Side-chain swaps in an antibody Fv against a DUF1330 protein

The target was a DUF1330 domain-containing protein from Actinomycetes: MTVQTVQLCVLLWARPGAAEALVAYEDKVLALLGEHGGRLVQRARADGADGRPDEIQLIEFASQEGYEGYMADPRRTALAGERDAAIARTDLYPVELAK

The starting Fv, with heavy chain (HC) and light chain (LC) each numbered sequentially: VH: QVQLVQSGAEVKKPGASVKVSCKAFGYTFIAYQMHWVRQAPGQGLEWVGWIDPMTGETRYAQKFQGRVTMTRDTSISTAYMELSRLRSDDTAVYYCARGDFRLFYALDSWGQGTMVTVSS VL: DIQMTQSPSSVSASVGDRVTIACQASQYINNRLNWYQQRPGKAPQLLIYKASNLYSGVPSRFSGSGSGTDFTLTINSLQPEDFATYYCQQVYSIDSTFGGGTKLEIK

This is the structural model for those sequences.
Amino acid sequence: MTVQTVQLCVLLWARPGAAEALVAYEDKVLALLGEHGGRLVQRARADGADGRPDEIQLIEFASQEGYEGYMADPRRTALAGERDAAIARTDLYPVELAK
Amino acid sequence: QVQLVQSGAEVKKPGASVKVSCKAFGYTFIAYQMHWVRQAPGQGLEWVGWIDPMTGETRYAQKFQGRVTMTRDTSISTAYMELSRLRSDDTAVYYCARGDFRLFYALDSWGQGTMVTVSS
Amino acid sequence: DIQMTQSPSSVSASVGDRVTIACQASQYINNRLNWYQQRPGKAPQLLIYKASNLYSGVPSRFSGSGSGTDFTLTINSLQPEDFATYYCQQVYSIDSTFGGGTKLEIK
């Protein structure tokens, strides 16, 4: 049996005028990470200029099941309307966190 | 266990559109990208694009821009690919495949394929 | 688009042989290269991801190596079930592309 952490980079772009709404939504859903064996490694806020993201997150889950549980958490999915109103684009991809 | 089940074979005339479905089982549908790959008879694999089921965001290979639309219905864990203005060289088996982010988006589960035949 | 060139396009070999299949990218792709096996009439199956990592359940006679632009799939001690077509795929760019395939035939 292979136990493998899931390490992710999330890039977020706010809809025009919605940078504060993006932060508010993310504050709510990131608070759920711990219940799923996840942790926020780093959260960087940026200015969204010239096509750059408004926020960059590095997230780690102890397991695949934790990641899937977080994604499917009813408290998170119930906020989909708030998410769609605030966030124009999300890029999610795996990373290997360096020392 | 992960399973992707696609809609049945289609026969179309040039100029028509086709919409292929792909229903996901055994995993959290919105947690992974869904890719579409086609294979013309006797030919190799050709990437068509992907959809992120969580956001609805899509990326299409340049060749298909303007003719392909990928969508999904998260309530029934189903992804769709629609290809319009069909030509005879669109005749192919169309596969859906799960992009597993843990494996750096390797395609770790594939549907059985949907044959689309375009003939006049 | 990043073009992926596979060579040879076909190879004949016998059970027990060692076979090496090459894949070359038109530009740098780090190690973002996957290998798939496709048996006739079947969907492809993942063999190797990230250039050298065996996917779960894949026999250890399969191995992958390379980085940058030049990649290799090696099959040691061919078995009857290994006669299939093999495809590489780059996942470095958002617009993913496959190689043209290498058909492995029984001699």

All structures and binding outcomes here were predicted by computer, and none was measured in an experiment.

1. HC A31N was predicted to be very harmful compared with the starting Fv. The alanine, in CDR-H1, lay against Y67 and M71 on a target helix and hydrogen-bonded to Y67 through its backbone. With asparagine, the complex could not be modelled reliably, so there were no new contacts to interpret. A polar amide may have been a poor match for those largely nonpolar neighbours.

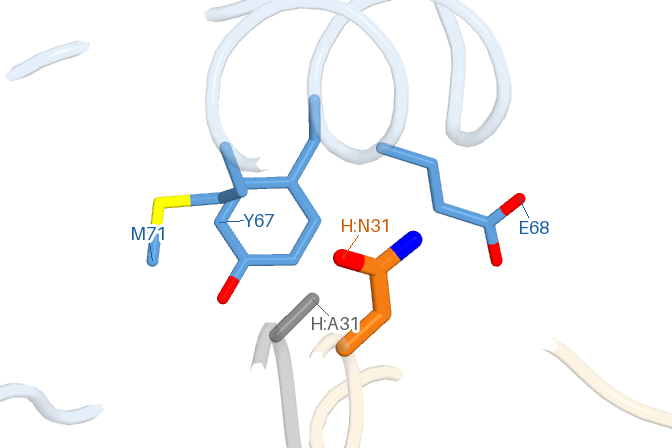
HC A31N beside target Y67, E68 and M71, with the old side chain in gray, the new one in orange and the target's residues in blue. Only one of the repeated predictions is pictured each time, with dashes for its possible hydrogen bonds; only those that persist from model to model count as bonds in the text.

2. HC R102A, in CDR-H3, was predicted to be very helpful and became the running best. Arginine had touched target V6 and hydrogen-bonded to target Q64, whereas alanine simply rested on Q64. Elsewhere, HC I30, A31 and F101 gained contacts with target M71, E68 and L92, respectively, while HC F101 left target V6 and hydrogen bonds from HC T28 and A31 were lost. Removing a long, charged side chain probably let the loops settle more comfortably.

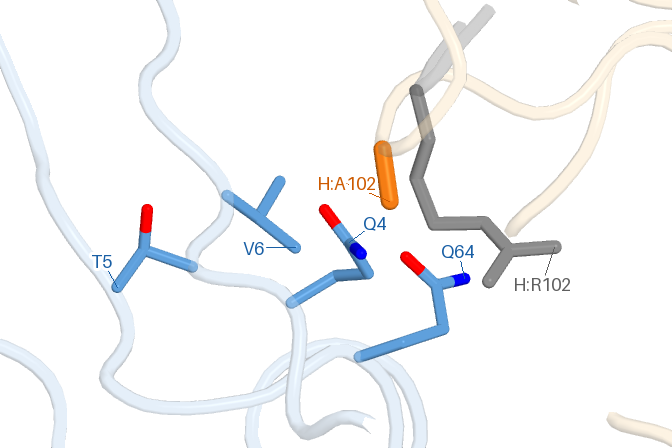
HC R102A with target Q4, T5, V6 and Q64.

3. Combining HC A31N with HC T55F was predicted to be very harmful. In the running best, HC A31 nestled against target Y67, E68 and M71, and HC T55, in CDR-H2, touched target T90. The candidate gave no trustworthy binding arrangement. Since A31N had done similar damage alone, this said little about phenylalanine at HC 55.

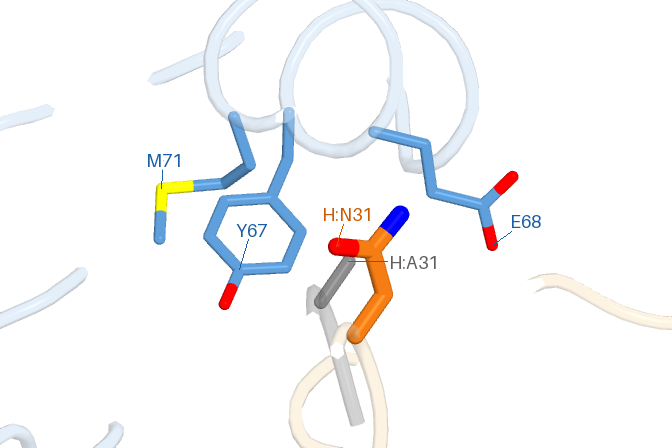
HC A31N with target Y67, E68 and M71.

4. The prediction for HC A31F was harmful. Phenylalanine kept the contacts with target E68 and M71 but lost Y67, and its neighbours HC I30 and Y32 stopped packing against target M71 and Q64. The ring was probably too bulky to sit as close to the helix as alanine had. It still cost less than the smaller asparagine, which suggested that polarity mattered here as well as size.

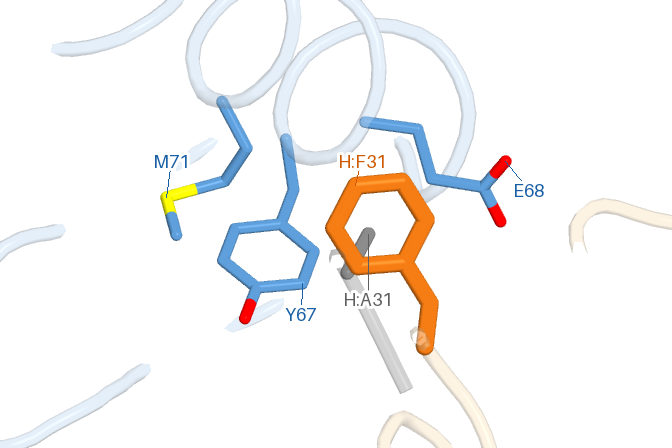
HC A31F beside target Y67, E68 and M71.

5. LC Y49F, a framework swap, was predicted to be harmless but brought no gain, so the tyrosine stayed. Removing the hydroxyl replaced a hydrogen bond to target Q4 with simple packing on the same loop residue. Either that bond was worth little or the ring's contact made up for it.

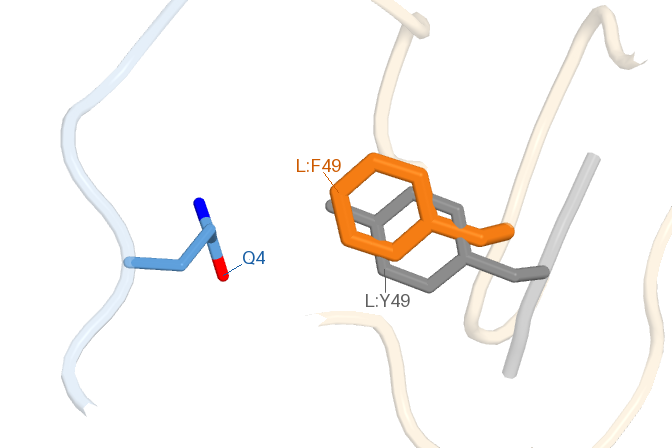
LC Y49F next to target Q4.

6. In CDR-H2, HC M54E was predicted to be helpful and was carried forward. Methionine had leaned on target M71, while glutamate formed salt bridges with target R76 and R83 and also lay along R83. The likely gain was charge complementarity: this position was within reach of a positive patch that a neutral side chain could not pair with.

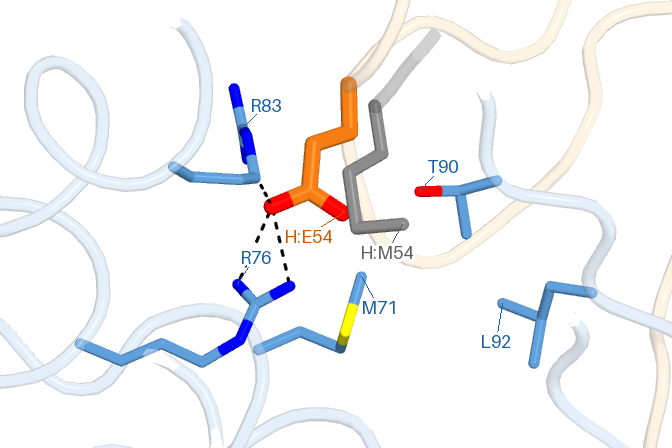
HC M54E with target M71, R76, R83, T90 and L92.

7. Putting arginine back with HC A102R was predicted to be harmful, and alanine was retained. Both residues touched target Q64, so the differences lay elsewhere. Hydrogen bonds from HC T28 and A31 returned, but HC A31 lost target E68, HC T28 lost target A72, and HC F101 shifted from target L92 to V6. This largely reversed the changes in candidate 2, suggesting that the seating of the loops mattered more than the recovered hydrogen bonds.

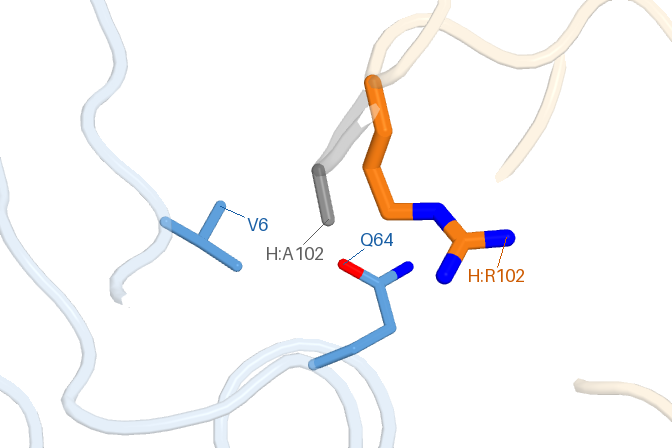
HC A102R with target V6 and Q64.

8. Together, HC Y32R and HC Y105F were predicted to be harmful. In CDR-H1, tyrosine 32 had hydrogen-bonded to target Q64 and packed against both Q64 and E68. Arginine still touched Q64 and made a salt bridge with E68, but the hydrogen bond to Q64 was gone. In CDR-H3, phenylalanine 105 kept the contact with target P94 and added Y93. This candidate alone could not show which swap was responsible.

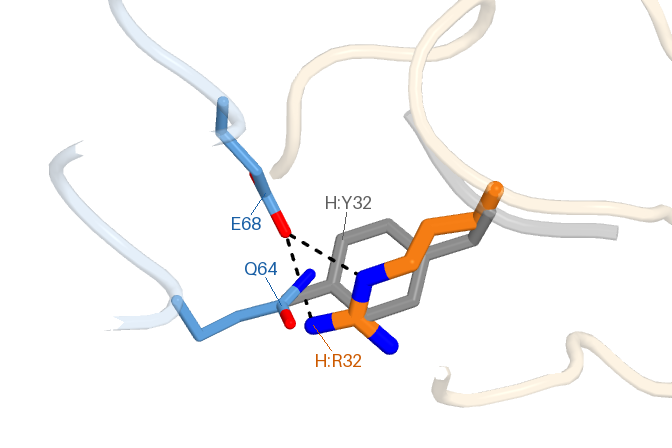
HC Y32R beside target Q64 and E68.

9. HC Y32R by itself was also predicted to be harmful. Arginine again gained the salt bridge with target E68 and gave up the hydrogen bond to target Q64. The swap was therefore enough to cause a loss without HC Y105F. A charge pair on a flexible side chain apparently could not replace a flat ring that both covered the helix and offered a hydroxyl.

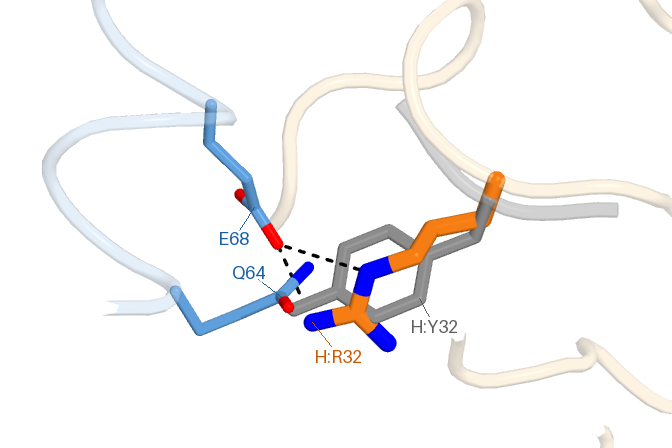
HC Y32R with target Q64 and E68.

10. The pairing of HC D100N and HC Y105L, both in CDR-H3, was predicted to be helpful, and both swaps entered the running best. Aspartate 100 had only grazed target Q64, whereas asparagine hydrogen-bonded to it. Leucine 105 sat on target P94, as tyrosine had. A neutral amide can both donate and accept hydrogen bonds, and leucine suits a proline's nonpolar ring, so either swap could have contributed. Neither was tried alone.

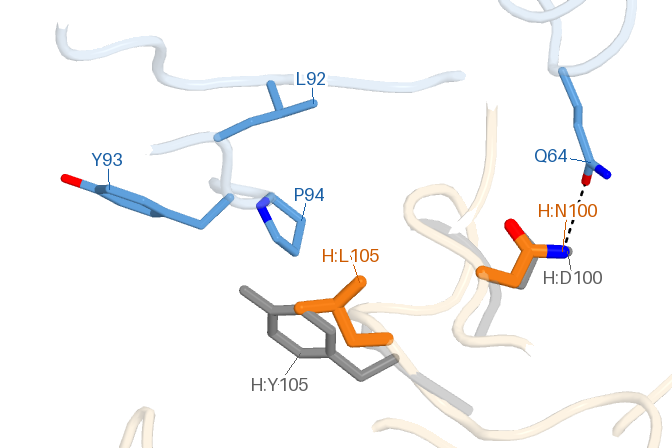
HC D100N and HC Y105L with target Q64, L92, Y93 and P94.

11. On this new background, HC A31N was predicted to be very harmful. Alanine had contacted target Y67, E68 and M71, with a backbone hydrogen bond to Y67. Asparagine retained only M71, and HC T28 also stopped packing against target E68. This supported the idea that the amide disturbed the close fit of CDR-H1 along the helix.

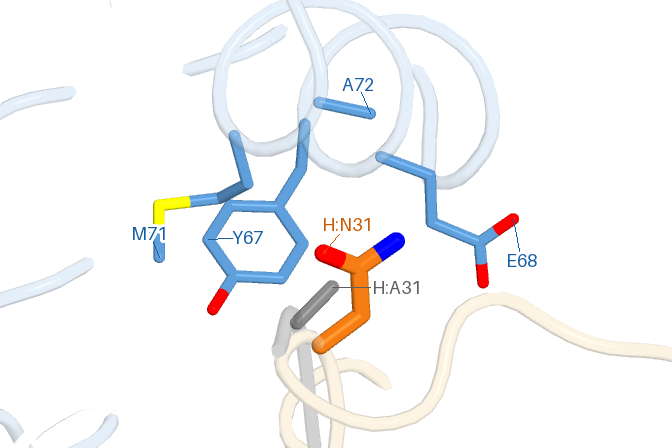
HC A31N with target Y67, E68, M71 and A72.

12. Swapping in valine with HC F104V, in CDR-H3, was predicted to be harmful. Phenylalanine had stretched across target P94, V95 and E96, but valine reached only P94. The salt bridge from LC K50 to target E96 and the hydrogen bond from HC Y32 to target Q64 also disappeared, and new contacts elsewhere did not compensate. Being hydrophobic was evidently not enough, and the position seemed to need the ring's reach.

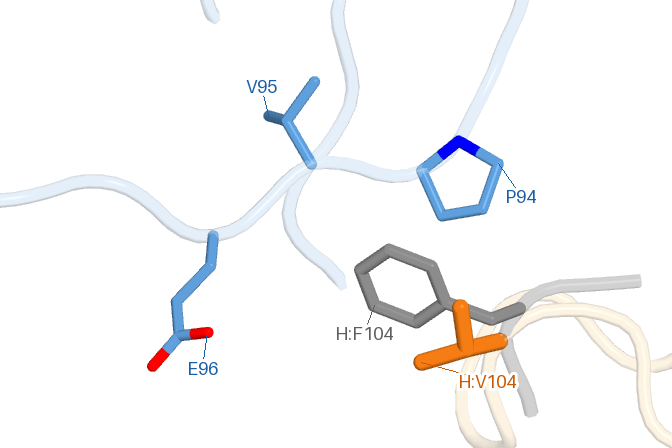
HC F104V beside target P94, V95 and E96.

13. HC Y27V, in CDR-H1, came out as harmless in the prediction, leaving the running best unchanged. Tyrosine had only brushed target E68, and valine made no consistent contact with the target. HC R98 gained a salt bridge with target E68 while HC A31 lost its contact there, with no clear net effect. Position 27 appeared to be peripheral to the interface.

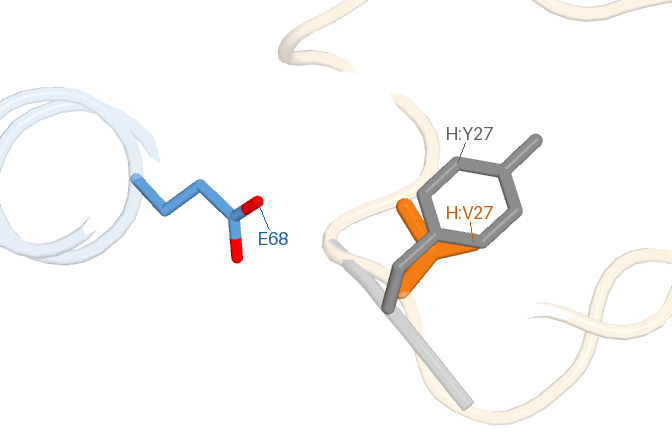
HC Y27V near target E68.

14. HC I30L was predicted to be harmless, about level with the running best, and was not kept. Isoleucine had been at the fringe of target M71, R76 and T77. Leucine made firmer contact with M71, which HC T28 now touched too. The contacts did not explain why this added packing brought no benefit.

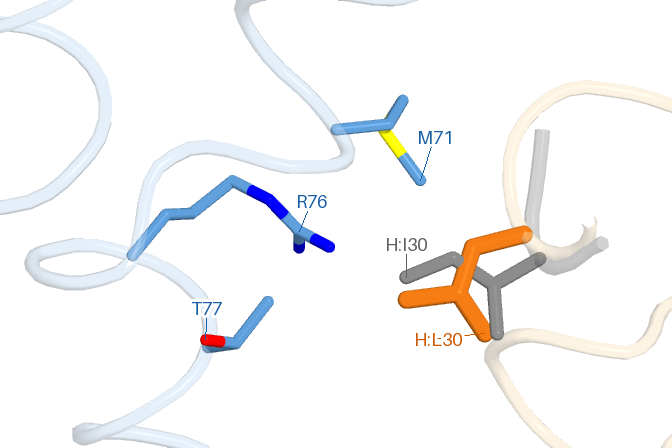
HC I30L with target M71, R76 and T77.

15. A candidate carrying HC A31N and HC F104H was predicted to be very harmful. The original residues had covered separate target patches, alanine on Y67, E68 and M71 and phenylalanine on P94, V95 and E96. With both replaced, the Fv could not be placed on the target with any certainty. A31N alone had already caused a large loss on this background, so the histidine's own effect remained unknown.

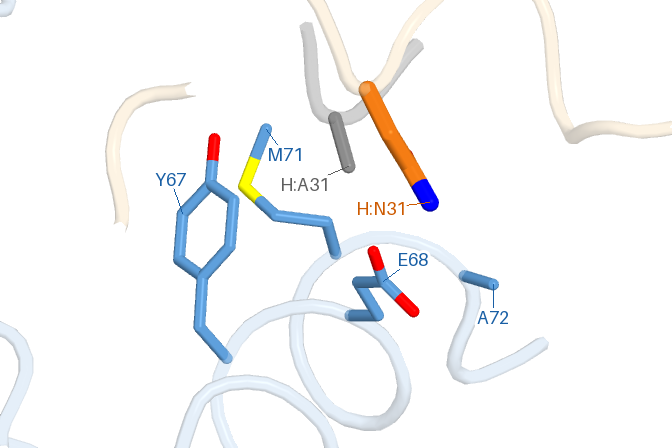
HC A31N beside target Y67, E68, M71 and A72.

16. Adding a hydroxyl through HC F101Y was predicted to be harmless, with no advantage, so phenylalanine stayed. Both rings lay against target L8, Y67, L92 and P94, and with tyrosine the backbone of HC A102 gained a hydrogen bond to target Q64. The shared ring presumably did the work on this hydrophobic patch, where the target's strands met the helix.

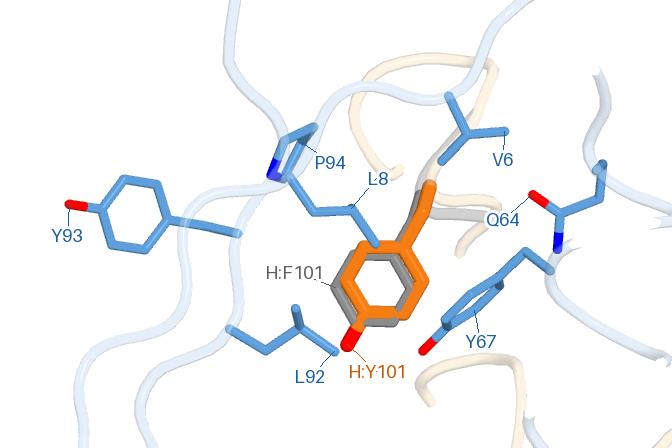
HC F101Y among target V6, L8, Q64, Y67, L92, Y93 and P94.

The best design overall was candidate 10, which carried HC M54E, D100N, R102A and Y105L with an unchanged LC. It was predicted to bind far better than the starting Fv, and its interface was modelled with confidence.

Its sequence was: VH: QVQLVQSGAEVKKPGASVKVSCKAFGYTFIAYQMHWVRQAPGQGLEWVGWIDPETGETRYAQKFQGRVTMTRDTSISTAYMELSRLRSDDTAVYYCARGNFALFLALDSWGQGTMVTVSS VL: DIQMTQSPSSVSASVGDRVTIACQASQYINNRLNWYQQRPGKAPQLLIYKASNLYSGVPSRFSGSGSGTDFTLTINSLQPEDFATYYCQQVYSIDSTFGGGTKLEIK

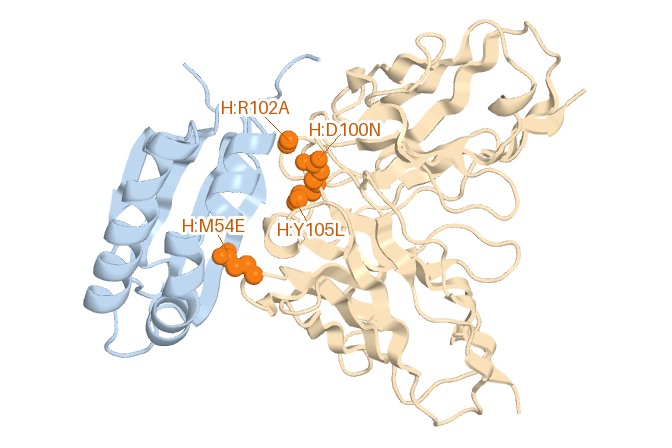
The whole final complex, with the target in pale blue, the Fv in pale orange and the side chains that differ from the start as orange spheres.

Along the target helix bearing Q64, Y67, E68 and M71, the predictions favored a close fit: alanine at HC 31 and HC 102, and tyrosine at HC 32, with HC T28 hydrogen-bonding to target E68. Facing target R76 and R83, they preferred an acidic side chain at HC 54. Asparagine at HC 100 and leucine at HC 105 were favored as a pair. On the target's hydrophobic patch around L8, L92 and P94, either phenylalanine or tyrosine served at HC 101. Phenylalanine was preferred at HC 104, spanning target P94 to E96, while LC R32 and K50 supplied positive charge to E96.

The swaps tried at HC 27, HC 30 and LC 49 made little predicted difference. The predictions argued against asparagine at HC 31 above all, and also against a bulky ring there, arginine at HC 32 or HC 102, and shrinking HC 104 to valine.